Antibody Fv design against a GOLD domain-containing protein

The target is a GOLD domain-containing protein from Cytophagales, possibly a single domain of it. The site is a mostly looped surface where aromatic and aliphatic side chains lie among charged ones.

Target sequence: MPQIKISSVQCTLPDEIDKDEMYLKYEGKKVWPVGDRYFRIDTGDEVDIDMTLEVAQGWVEVELWDFDYLSFNDHLGTFRFNVDAPKGEYSTSMELYEEKSTASYIMKWEVLS

Starting Fv: VH: EVQLQQSGAELVKPGASVKLSCTASGFIYPDVVLHWVKQRPEKGLEWIGRIFLRNGSTKYDPKFQDKATITADTSSNTAYLQLSSLTSEDTAVYYCAGPDDDNNAYWGQGTTLTVSS VL: DIQMTQSPASLSASVGETVTITCRASGNIENKLAWYQQKQGKSPQLLVYNARNLADGVPSRFSGSGSGTQYSLKINSLQPEDFGSYYCQHLDRDFSTFGGGTKLEIK

The two are predicted to dock like this:
């Protein structure tokens, strides 16, 4: 199975004013942050993730979610990329979950093997 | 395993008060939000209000503001619904419900309240 | 305060048919809408949250759609276990309101 590293996530424009309470899911499971519900990310922040995943060949989807204590969590968007690429570093823009806000995120990731 | 366990059925007279309970267990984090929902026989669901166990904060549907009081005991993860000045219109099943951190919704089994002379 | 108008109030259909239930909000609810199924004598169970997200374990023949003030639950290829009552719910940080419900009966 290919191995990738999720290096960072950058918020260029959050769904809520100024910030989001973000977490990541892969294959329906929360994978980051570990030990906390979410990570608060402000406009302009680039947050180090530094998480290694073993993934299926071909297209991979990593979902970005916004945590809320008082209502259901929101699926903000999905980072969709192909891991059959050569070893190296890549950037992928988040595809918004349909009819959503103007949220804008960029994920930096790396093919390790 | 996540559970919402409600108190048993109640038979009360008009004009009395009753206090129903809902105990949350199996949640990973203690910051639980519990909602109370009324369902009269052959009727739909009506939202009464909710309490955030983290700080005791409550919100109510205005039509229940003078009927219902929601409280909690955070040490036992229990929410309470107190209904006052009971009438036959209060005869219903009362549910507690809440989401977990992963957008699952849990509902208690319901408590049947019968207001009868 | 947001009011939810759910229609139809009752619906008869045969196994294998496709049905649609609708909810209209009195104002923009920004997809903060859930759908529930309630079988006779049971607690409600979540089908869809945030307008279109299918809850865990819910069959893919259920789907939610809509935006703004207009929302729908679609059930493709009805199964015997799908008969019962359905409710939409608007839920935000401060308030919640249920639609009036739809009773789905076998024809």
């Amino acid at each position: 199975m290919p191995q990738i590293k999720i290096s960072s996530v950058q918020c260029t424009l959050p769904d809520e004013i100024d910030k989001d309470e973000m977490y990541l899911k892969y294959e329906g499971k929360k994978v980051w942050p570990v030990g906390d519900r979410y990570f608060r990310i402000d406009t302009g922040d680039e947050v180090d993730i530094d998480m290694t995943l073993e993934v299926a060949q071909g297209w991979v989807e990593v979902e970005l979610w916004d945590f809320d204590y008082l209502s259901f969590n929101d699926h903000l968007g999905t980072f969709r990329f192909n891991v059959d690429a050569p070893k190296g570093e890549y950037s992928t823009s988040m595809e918004l979950y349909e009819e959503k806000s103007t949220a804008s995120y960029i994920m930096k990731w790396e093919v390790l093997s | 395993e996540v559970q919402l366990q409600q108190s048993g059925a109640e038979l009360v007279k008009p004009g009395a008060s009753v206090k129903l309970s809902c105990t949350a267990s199996g949640f990973i984090y203690p910051d639980v939000v519990l909602h109370w929902v009324k369902q009269r026989p052959e009727k739909g669901l009506e939202w009464i209000g909710r309490i955030f166990l983290r700080n005791g904060s409550t919100k109510y549907d205005p039509k229940f503001q003078d009927k219902a009081t929601i409280t909690a005991d955070t040490s036992s993860n229990t929410a309470y619904l107190q209904l006052s000045s009971l009438t036959s219109e209060d005869t219903a099943v009362y549910y507690c419900a809440g989401p977990d951190d992963d957008n699952n919704a849990y509902w208690g089994q319901g408590t049947t309240l019968t207001v009868s002379s | 305060d947001i009011q939810m108008t759910q229609s139809p109030a009752s619906l008869s259909a045969s196994v294998g048919e496709t049905v649609t239930i609708t909810c209209r909000a009195s104002g923009n609810i920004e997809n903060k809408l859930a759908w529930y199924q309630q079988k006779q004598g049971k607690s409600p169970q979540l089908l869809v949250y945030n307008a279109r997200n299918l809850a865990d374990g819910v069959p893919s023949r259920f789907s939610g759609s809509g935006s703004g003030t207009q929302y729908s639950l679609k059930i493709n290829s009805l199964q015997p276990e799908d008969f019962g009552s359905y409710y939409c719910q608007h839920l935000d940080r401060d308030f919640s309101t249920f639609g009036g419900g739809t009773k789905l009966e076998i024809k």

Numbering is sequential along each chain and follows no antibody scheme. All structures and outcomes here are computed predictions, untested by experiment.

In the starting design, target Tyr69 and Leu70 lie against CDR-H1 and CDR-H2, while target Phe72 sits between CDR-H3 and the light chain. Target Lys25, Arg37, Asp68, Asp74 and Glu98 form salt bridges with the Fv. Each variant is built on and compared with the best design so far, called the template.

1. Heavy-chain Asn55Asp and Pro99Leu raise predicted affinity sharply. In CDR-H3, Pro99 has no lasting contact with the target, whereas leucine rests against target Ser71 and Phe72. Position 55 in CDR-H2 makes no stable contact in either form. Better burial of the phenyl ring is the likeliest explanation, although the replacements are not tested separately. Both enter the template.

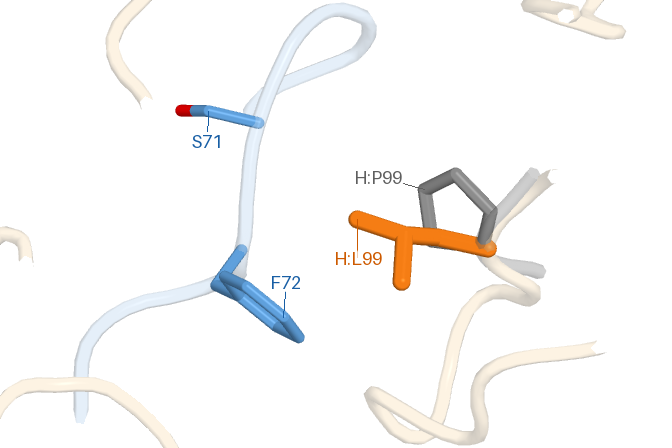
Heavy-chain Pro99Leu beside target Ser71 and Phe72, with the old side chain gray, the new one orange and target residues blue. Throughout, dashed lines are the polar contacts of just the one model drawn; only those that persist from model to model count as bonds in the text.

2. Heavy-chain Asn103His with light-chain Asn50Trp and Arg52His gives a far poorer predicted binder. In the template, both asparagines hydrogen-bond to the backbone of target Asn73, light-chain Asn50 also bonds to target Asp74, and light-chain Arg52 engages target Tyr97. The variant cannot be placed reliably, so its contacts are unknown. Rings may fit badly where small amides meet the target backbone.

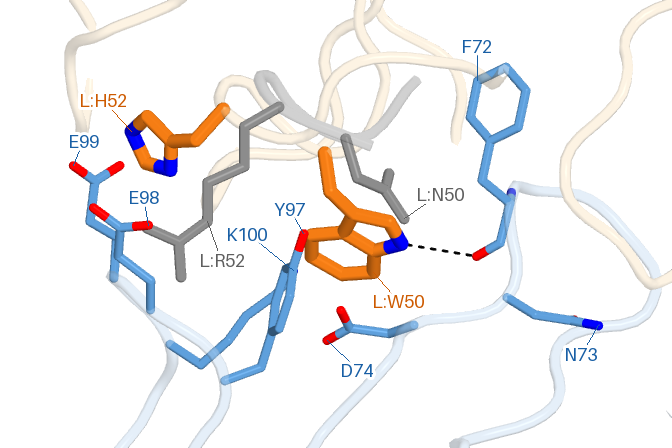
Light-chain Asn50Trp and Arg52His with target Asn73, Asp74, Tyr97 and Glu98.

3. With heavy-chain Asp31Asn and light-chain Asn53Asp, predicted affinity is essentially unchanged. Neutralizing position 31 in CDR-H1 removes its salt bridge to target Arg37 but preserves packing against target Tyr69. In CDR-L2, aspartate hydrogen-bonds to target Tyr97 as asparagine does. That salt bridge therefore seems dispensable, unless other changes offset its loss. Neither replacement is kept.

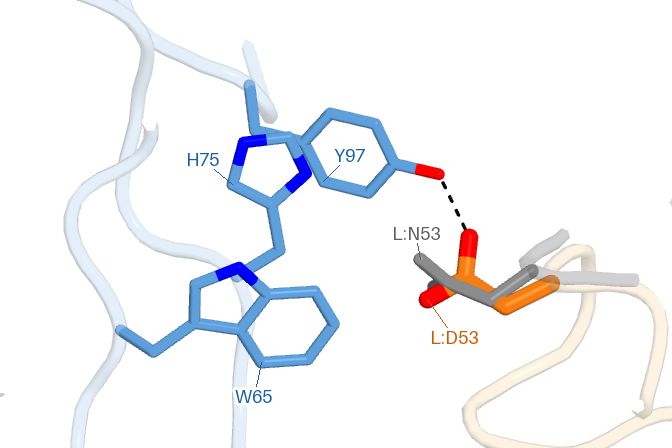
Light-chain Asn53Asp with target Trp65, His75 and Tyr97.

4. The variant carrying heavy-chain Arg54Phe and Asp101Ser and light-chain Leu91Met is inferior by the score. Serine in CDR-H3 keeps the backbone hydrogen bond to target Asn73 and touches target Phe67, but gives up the salt bridge to target Arg37. Phenylalanine loses the arginine's hydrogen bond to target Tyr69, and methionine retains target Phe72 but not Ser71. Any of these losses could contribute.

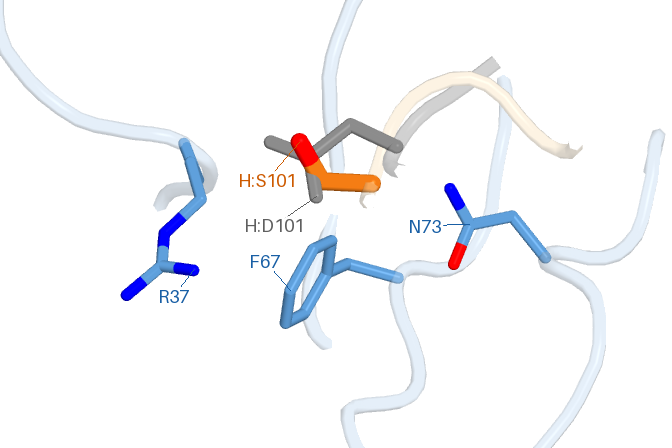
Heavy-chain Asp101Ser among target Arg37, Phe67 and Asn73.

5. Heavy-chain Ile28Pro and Val33Ala, both in CDR-H1, make a better predicted binder. Valine lies against target Leu70, while alanine only grazes it and target Tyr69. Heavy-chain Arg50 now reaches that leucine, perhaps using the vacated room. Position 28 has no persistent contact either way, though proline could stiffen the loop. The contacts do not clearly explain the gain. This variant becomes the template.

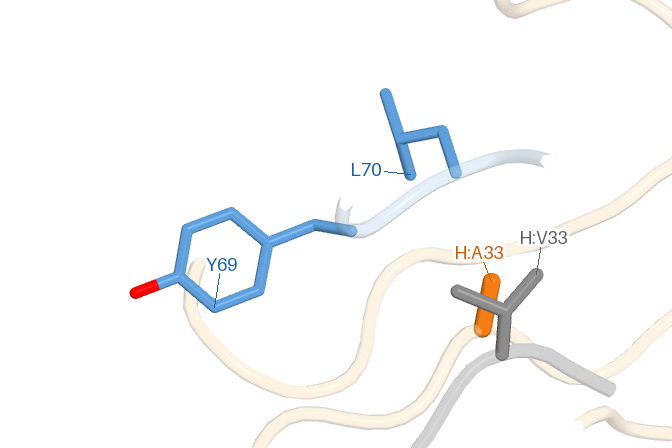
Heavy-chain Val33Ala next to target Tyr69 and Leu70.

6. When heavy-chain Asn103Tyr joins light-chain Tyr49Lys, predicted affinity falls steeply. Both original residues, one in CDR-H3 and one in the framework, flank target Phe72. No dependable arrangement of the complex emerges. Plausibly, the new tyrosine crowds the site of the hydrogen bond to target Asn73, while lysine puts a charge where an aromatic wall stood.

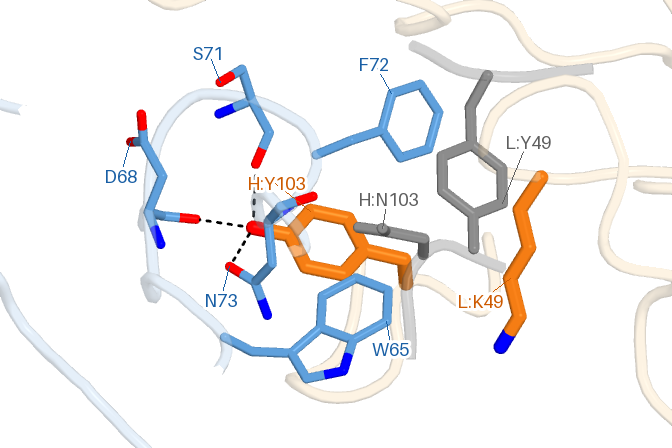
Heavy-chain Asn103Tyr and light-chain Tyr49Lys with target Trp65, Phe72 and Asn73.

7. Heavy-chain Ala33Val and light-chain Arg93Asp leave the design about level by the score. Valine restores its packing against target Leu70. In CDR-L3, aspartate trades a salt bridge with target Asp68 for a like-charge approach, yet stays against target Leu70 and hydrogen-bonds to target Ser71. The bridge appears inessential, though the new contacts may compensate for it. The template stays as it is.

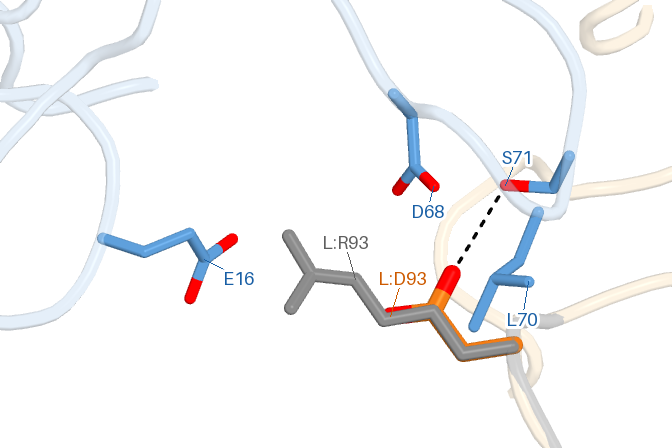
Light-chain Arg93Asp with target Glu16, Asp68, Leu70 and Ser71.

8. Combining heavy-chain Arg54Trp and Asn103Gln with light-chain Arg93Gln yields a poorer predicted binder. Tryptophan touches target Tyr69 without the arginine's hydrogen bond, and heavy-chain Phe52 loses that ring. Heavy-chain Gln103 keeps the bond to target Asn73 and extends to target Trp65. Light-chain Gln93 exchanges its salt bridge and target Leu70 contact for hydrogen bonds to target Glu16 and Asp68. With such mixed gains and losses, the cause is unclear.

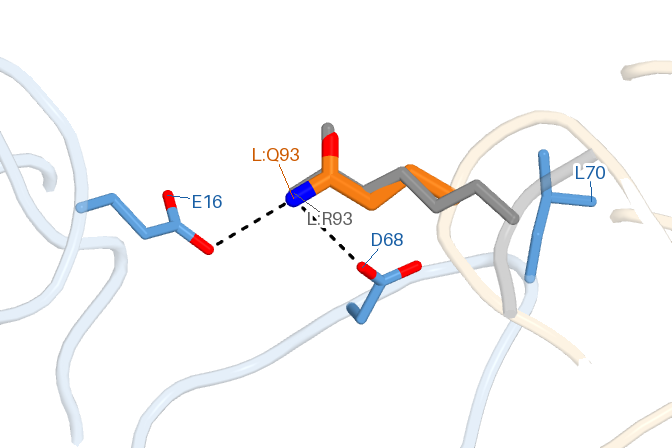
Light-chain Arg93Gln beside target Glu16, Asp68 and Leu70.

9. Light-chain Asn50Pro, Arg52Tyr and Leu91Gly lower predicted affinity. Proline in CDR-L2 contacts target Tyr97 instead of hydrogen-bonding to target Asn73 and Asp74. Tyrosine still lies against target Tyr97 but lacks the bond to its backbone, and glycine in CDR-L3 has no side chain to cover target Ser71 and Phe72. Both polar anchoring and packing probably suffer.

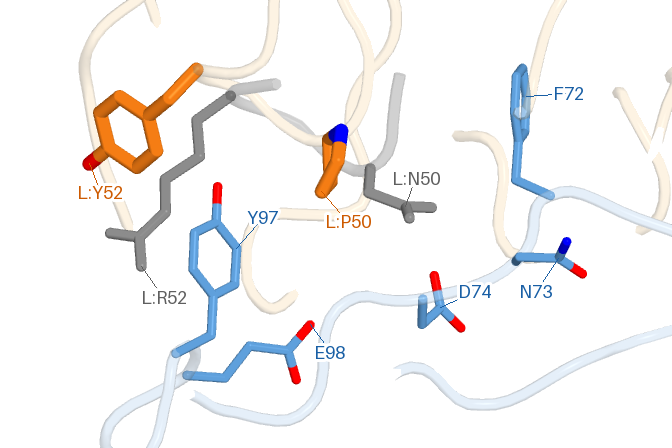
Light-chain Asn50Pro and Arg52Tyr with target Asn73, Asp74 and Tyr97.

10. Heavy-chain Arg54Ser together with light-chain Ala34Lys and Arg93Leu is far inferior by the score. In the template, the heavy-chain arginine meets target Tyr69, the light-chain arginine meets target Asp68 and Leu70, and the CDR-L1 alanine touches target Phe72. The variant's binding position is uncertain. A long, charged lysine in a methyl group's place beside the phenyl ring is a reasonable suspect, but is not isolated.

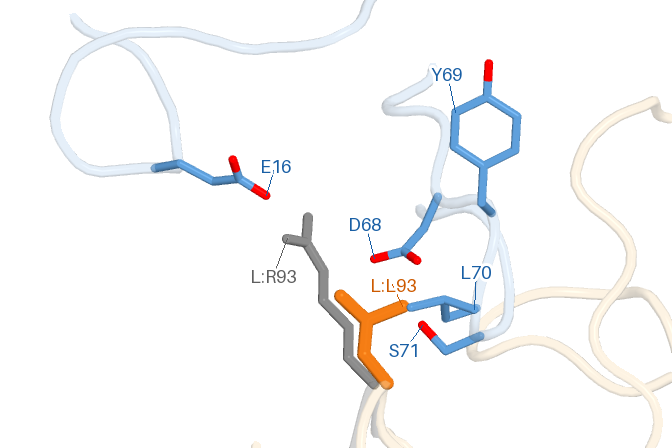
Light-chain Arg93Leu, with the variant laid onto the template's pose, near target Asp68, Tyr69 and Leu70.

11. With heavy-chain Phe52Leu and Asp101Lys, predicted affinity falls a long way. The template's Phe52, in CDR-H2, covers target Tyr69 and Leu70, and its Asp101 pairs with target Arg37. The modelled complex is too uncertain to show new contacts. Lysine would be expected to repel that arginine, and leucine offers less surface than the ring it replaces.

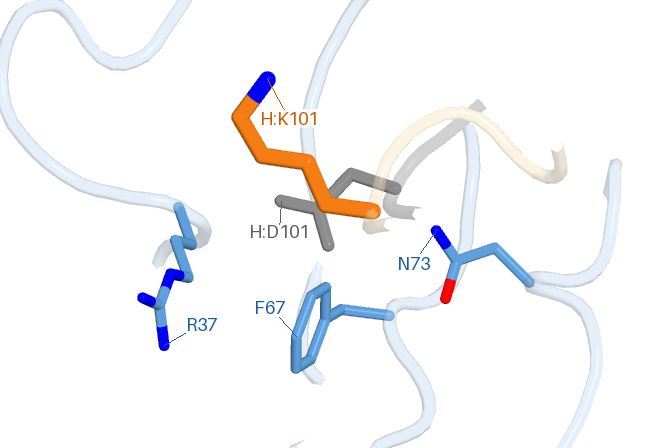
Heavy-chain Asp101Lys with target Arg37, Phe67 and Asn73.

12. Heavy-chain Arg50Phe and Asn103Phe produce a much poorer predicted binder. Position 50 touches target Leu70 in both forms, but nearby heavy-chain Phe52 loses that leucine and heavy-chain Arg54 loses target Tyr69. At position 103, the ring meets target Trp65, Phe72 and Asn73 but cannot supply the amide's hydrogen bond. Extra hydrophobic contact apparently does not repay these losses.

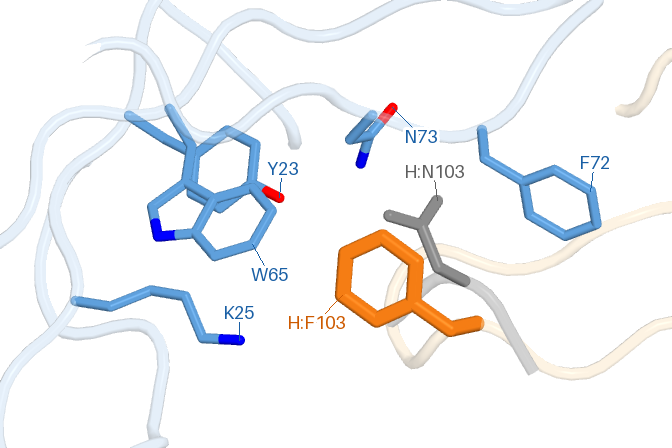
Heavy-chain Asn103Phe among target Trp65, Phe72 and Asn73.

13. Heavy-chain Arg54Gly with light-chain Arg93Asp and Asp94Lys is superior by the score. Glycine gives up the contacts with target Tyr69. Light-chain Asp93 stays against target Leu70 but faces the like charge of target Asp68, and position 94 has no regular contact before or after. Heavy-chain Ala33 settles against target Leu70. These contacts explain little of the gain, which might reflect loop shape or local charge balance. All three replacements are carried forward.

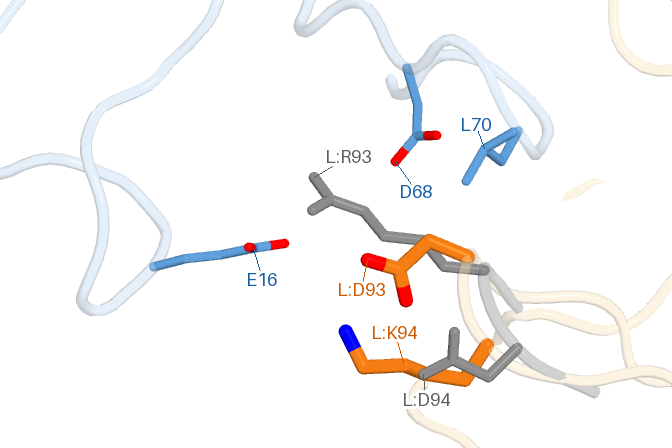
Light-chain Arg93Asp and Asp94Lys with target Glu16, Asp68 and Leu70.

14. Heavy-chain Ala33Pro and light-chain Tyr49Ser cause a large fall in predicted affinity. The positions still touch target Leu70 and Phe72, respectively, while light-chain Arg52 loses its bond to the backbone of target Tyr97. So modest a change in contacts hardly accounts for the result. Serine may cover the phenyl ring less fully than tyrosine, or proline may distort CDR-H1.

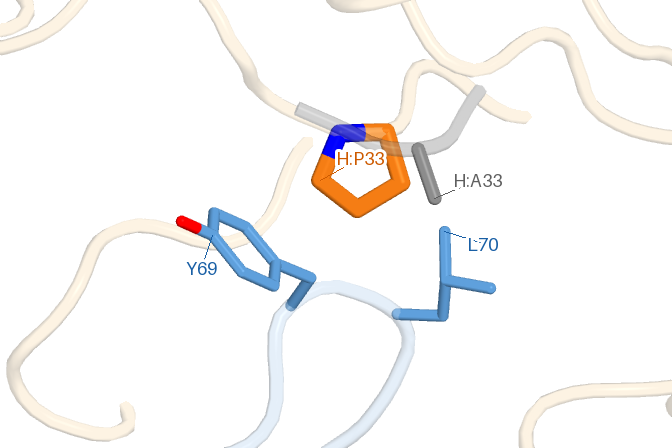
Heavy-chain Ala33Pro beside target Tyr69 and Leu70.

15. The variant with heavy-chain Ala33Asp and light-chain Lys32Asn and Asp93Arg is a far poorer predicted binder. Arginine regains the salt bridge to target Asp68, but asparagine in CDR-L1 loses the one to target Asp74. Heavy-chain position 33, now charged, shifts from target Leu70 to Tyr69. Heavy-chain Phe52 also loses that leucine, and light-chain Arg52 loses target Tyr97. Since earlier templates tolerate light-chain Arg93, the other replacements are the likelier causes.

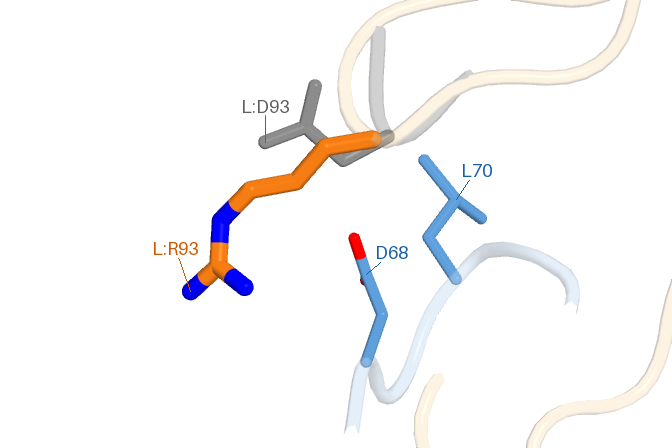
Light-chain Asp93Arg next to target Asp68 and Leu70.

16. After heavy-chain Leu99Ile and light-chain Arg52Gln, predicted affinity holds about steady. Isoleucine keeps the contact with target Phe72 but not Ser71. Glutamine only brushes target Tyr97 and Glu98, where arginine provides packing, a hydrogen bond and a salt bridge. This suggests that either aliphatic side chain serves beside the phenyl ring and that the arginine's contacts add little. The template is retained.

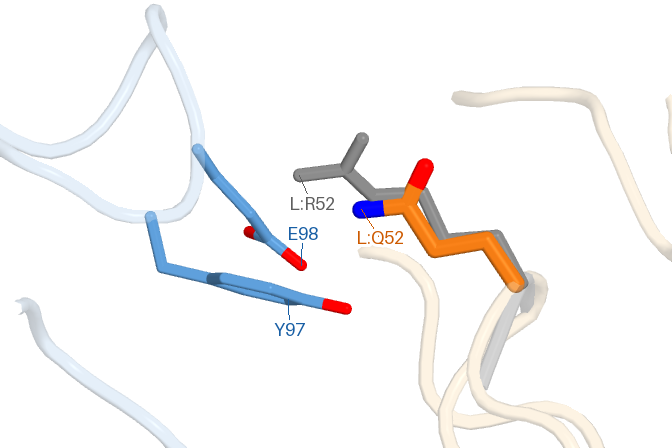
Light-chain Arg52Gln with target Tyr97 and Glu98.

The best design overall is variant 13, a far better predicted binder than the start, with a confidently modelled interface. It carries heavy-chain Ile28Pro, Val33Ala, Arg54Gly, Asn55Asp and Pro99Leu, and light-chain Arg93Asp and Asp94Lys.

Final Fv: VH: EVQLQQSGAELVKPGASVKLSCTASGFPYPDVALHWVKQRPEKGLEWIGRIFLGDGSTKYDPKFQDKATITADTSSNTAYLQLSSLTSEDTAVYYCAGLDDDNNAYWGQGTTLTVSS VL: DIQMTQSPASLSASVGETVTITCRASGNIENKLAWYQQKQGKSPQLLVYNARNLADGVPSRFSGSGSGTQYSLKINSLQPEDFGSYYCQHLDDKFSTFGGGTKLEIK

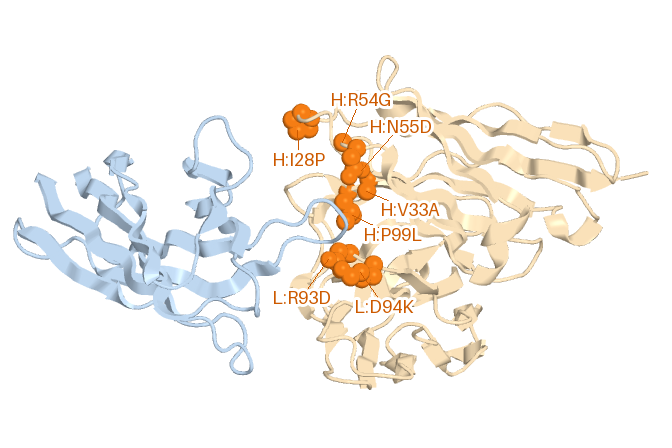
The whole final complex, with the target pale blue, the binder pale orange and side chains that differ from the start as orange spheres.

The predictions favor an uncharged, largely hydrophobic enclosure for target Phe72, formed by leucine or isoleucine at heavy-chain 99 with light-chain Ala34, Leu46, Tyr49 and Leu91. Beside it they favor small amides, heavy-chain Asn103 and light-chain Asn50, hydrogen-bonded to the backbone of target Asn73. The charge pairs to preserve are heavy-chain Asp101 with target Arg37 and light-chain Lys32 with target Asp74. Target Tyr69 and Leu70 are suited by an aromatic heavy-chain Phe52, with alanine or valine at heavy-chain 33.

The predictions disfavor variants that put lysine into the enclosure or shrink its walls, enlarge or remove the two amides, break those charge pairs, or place proline or aspartate at heavy-chain 33. These preferences are inferred from replacements made in combination. Salt bridges are not all equally valuable: those from heavy-chain 31 and light-chain 52 and 93 can each be lost in a variant whose predicted affinity does not fall.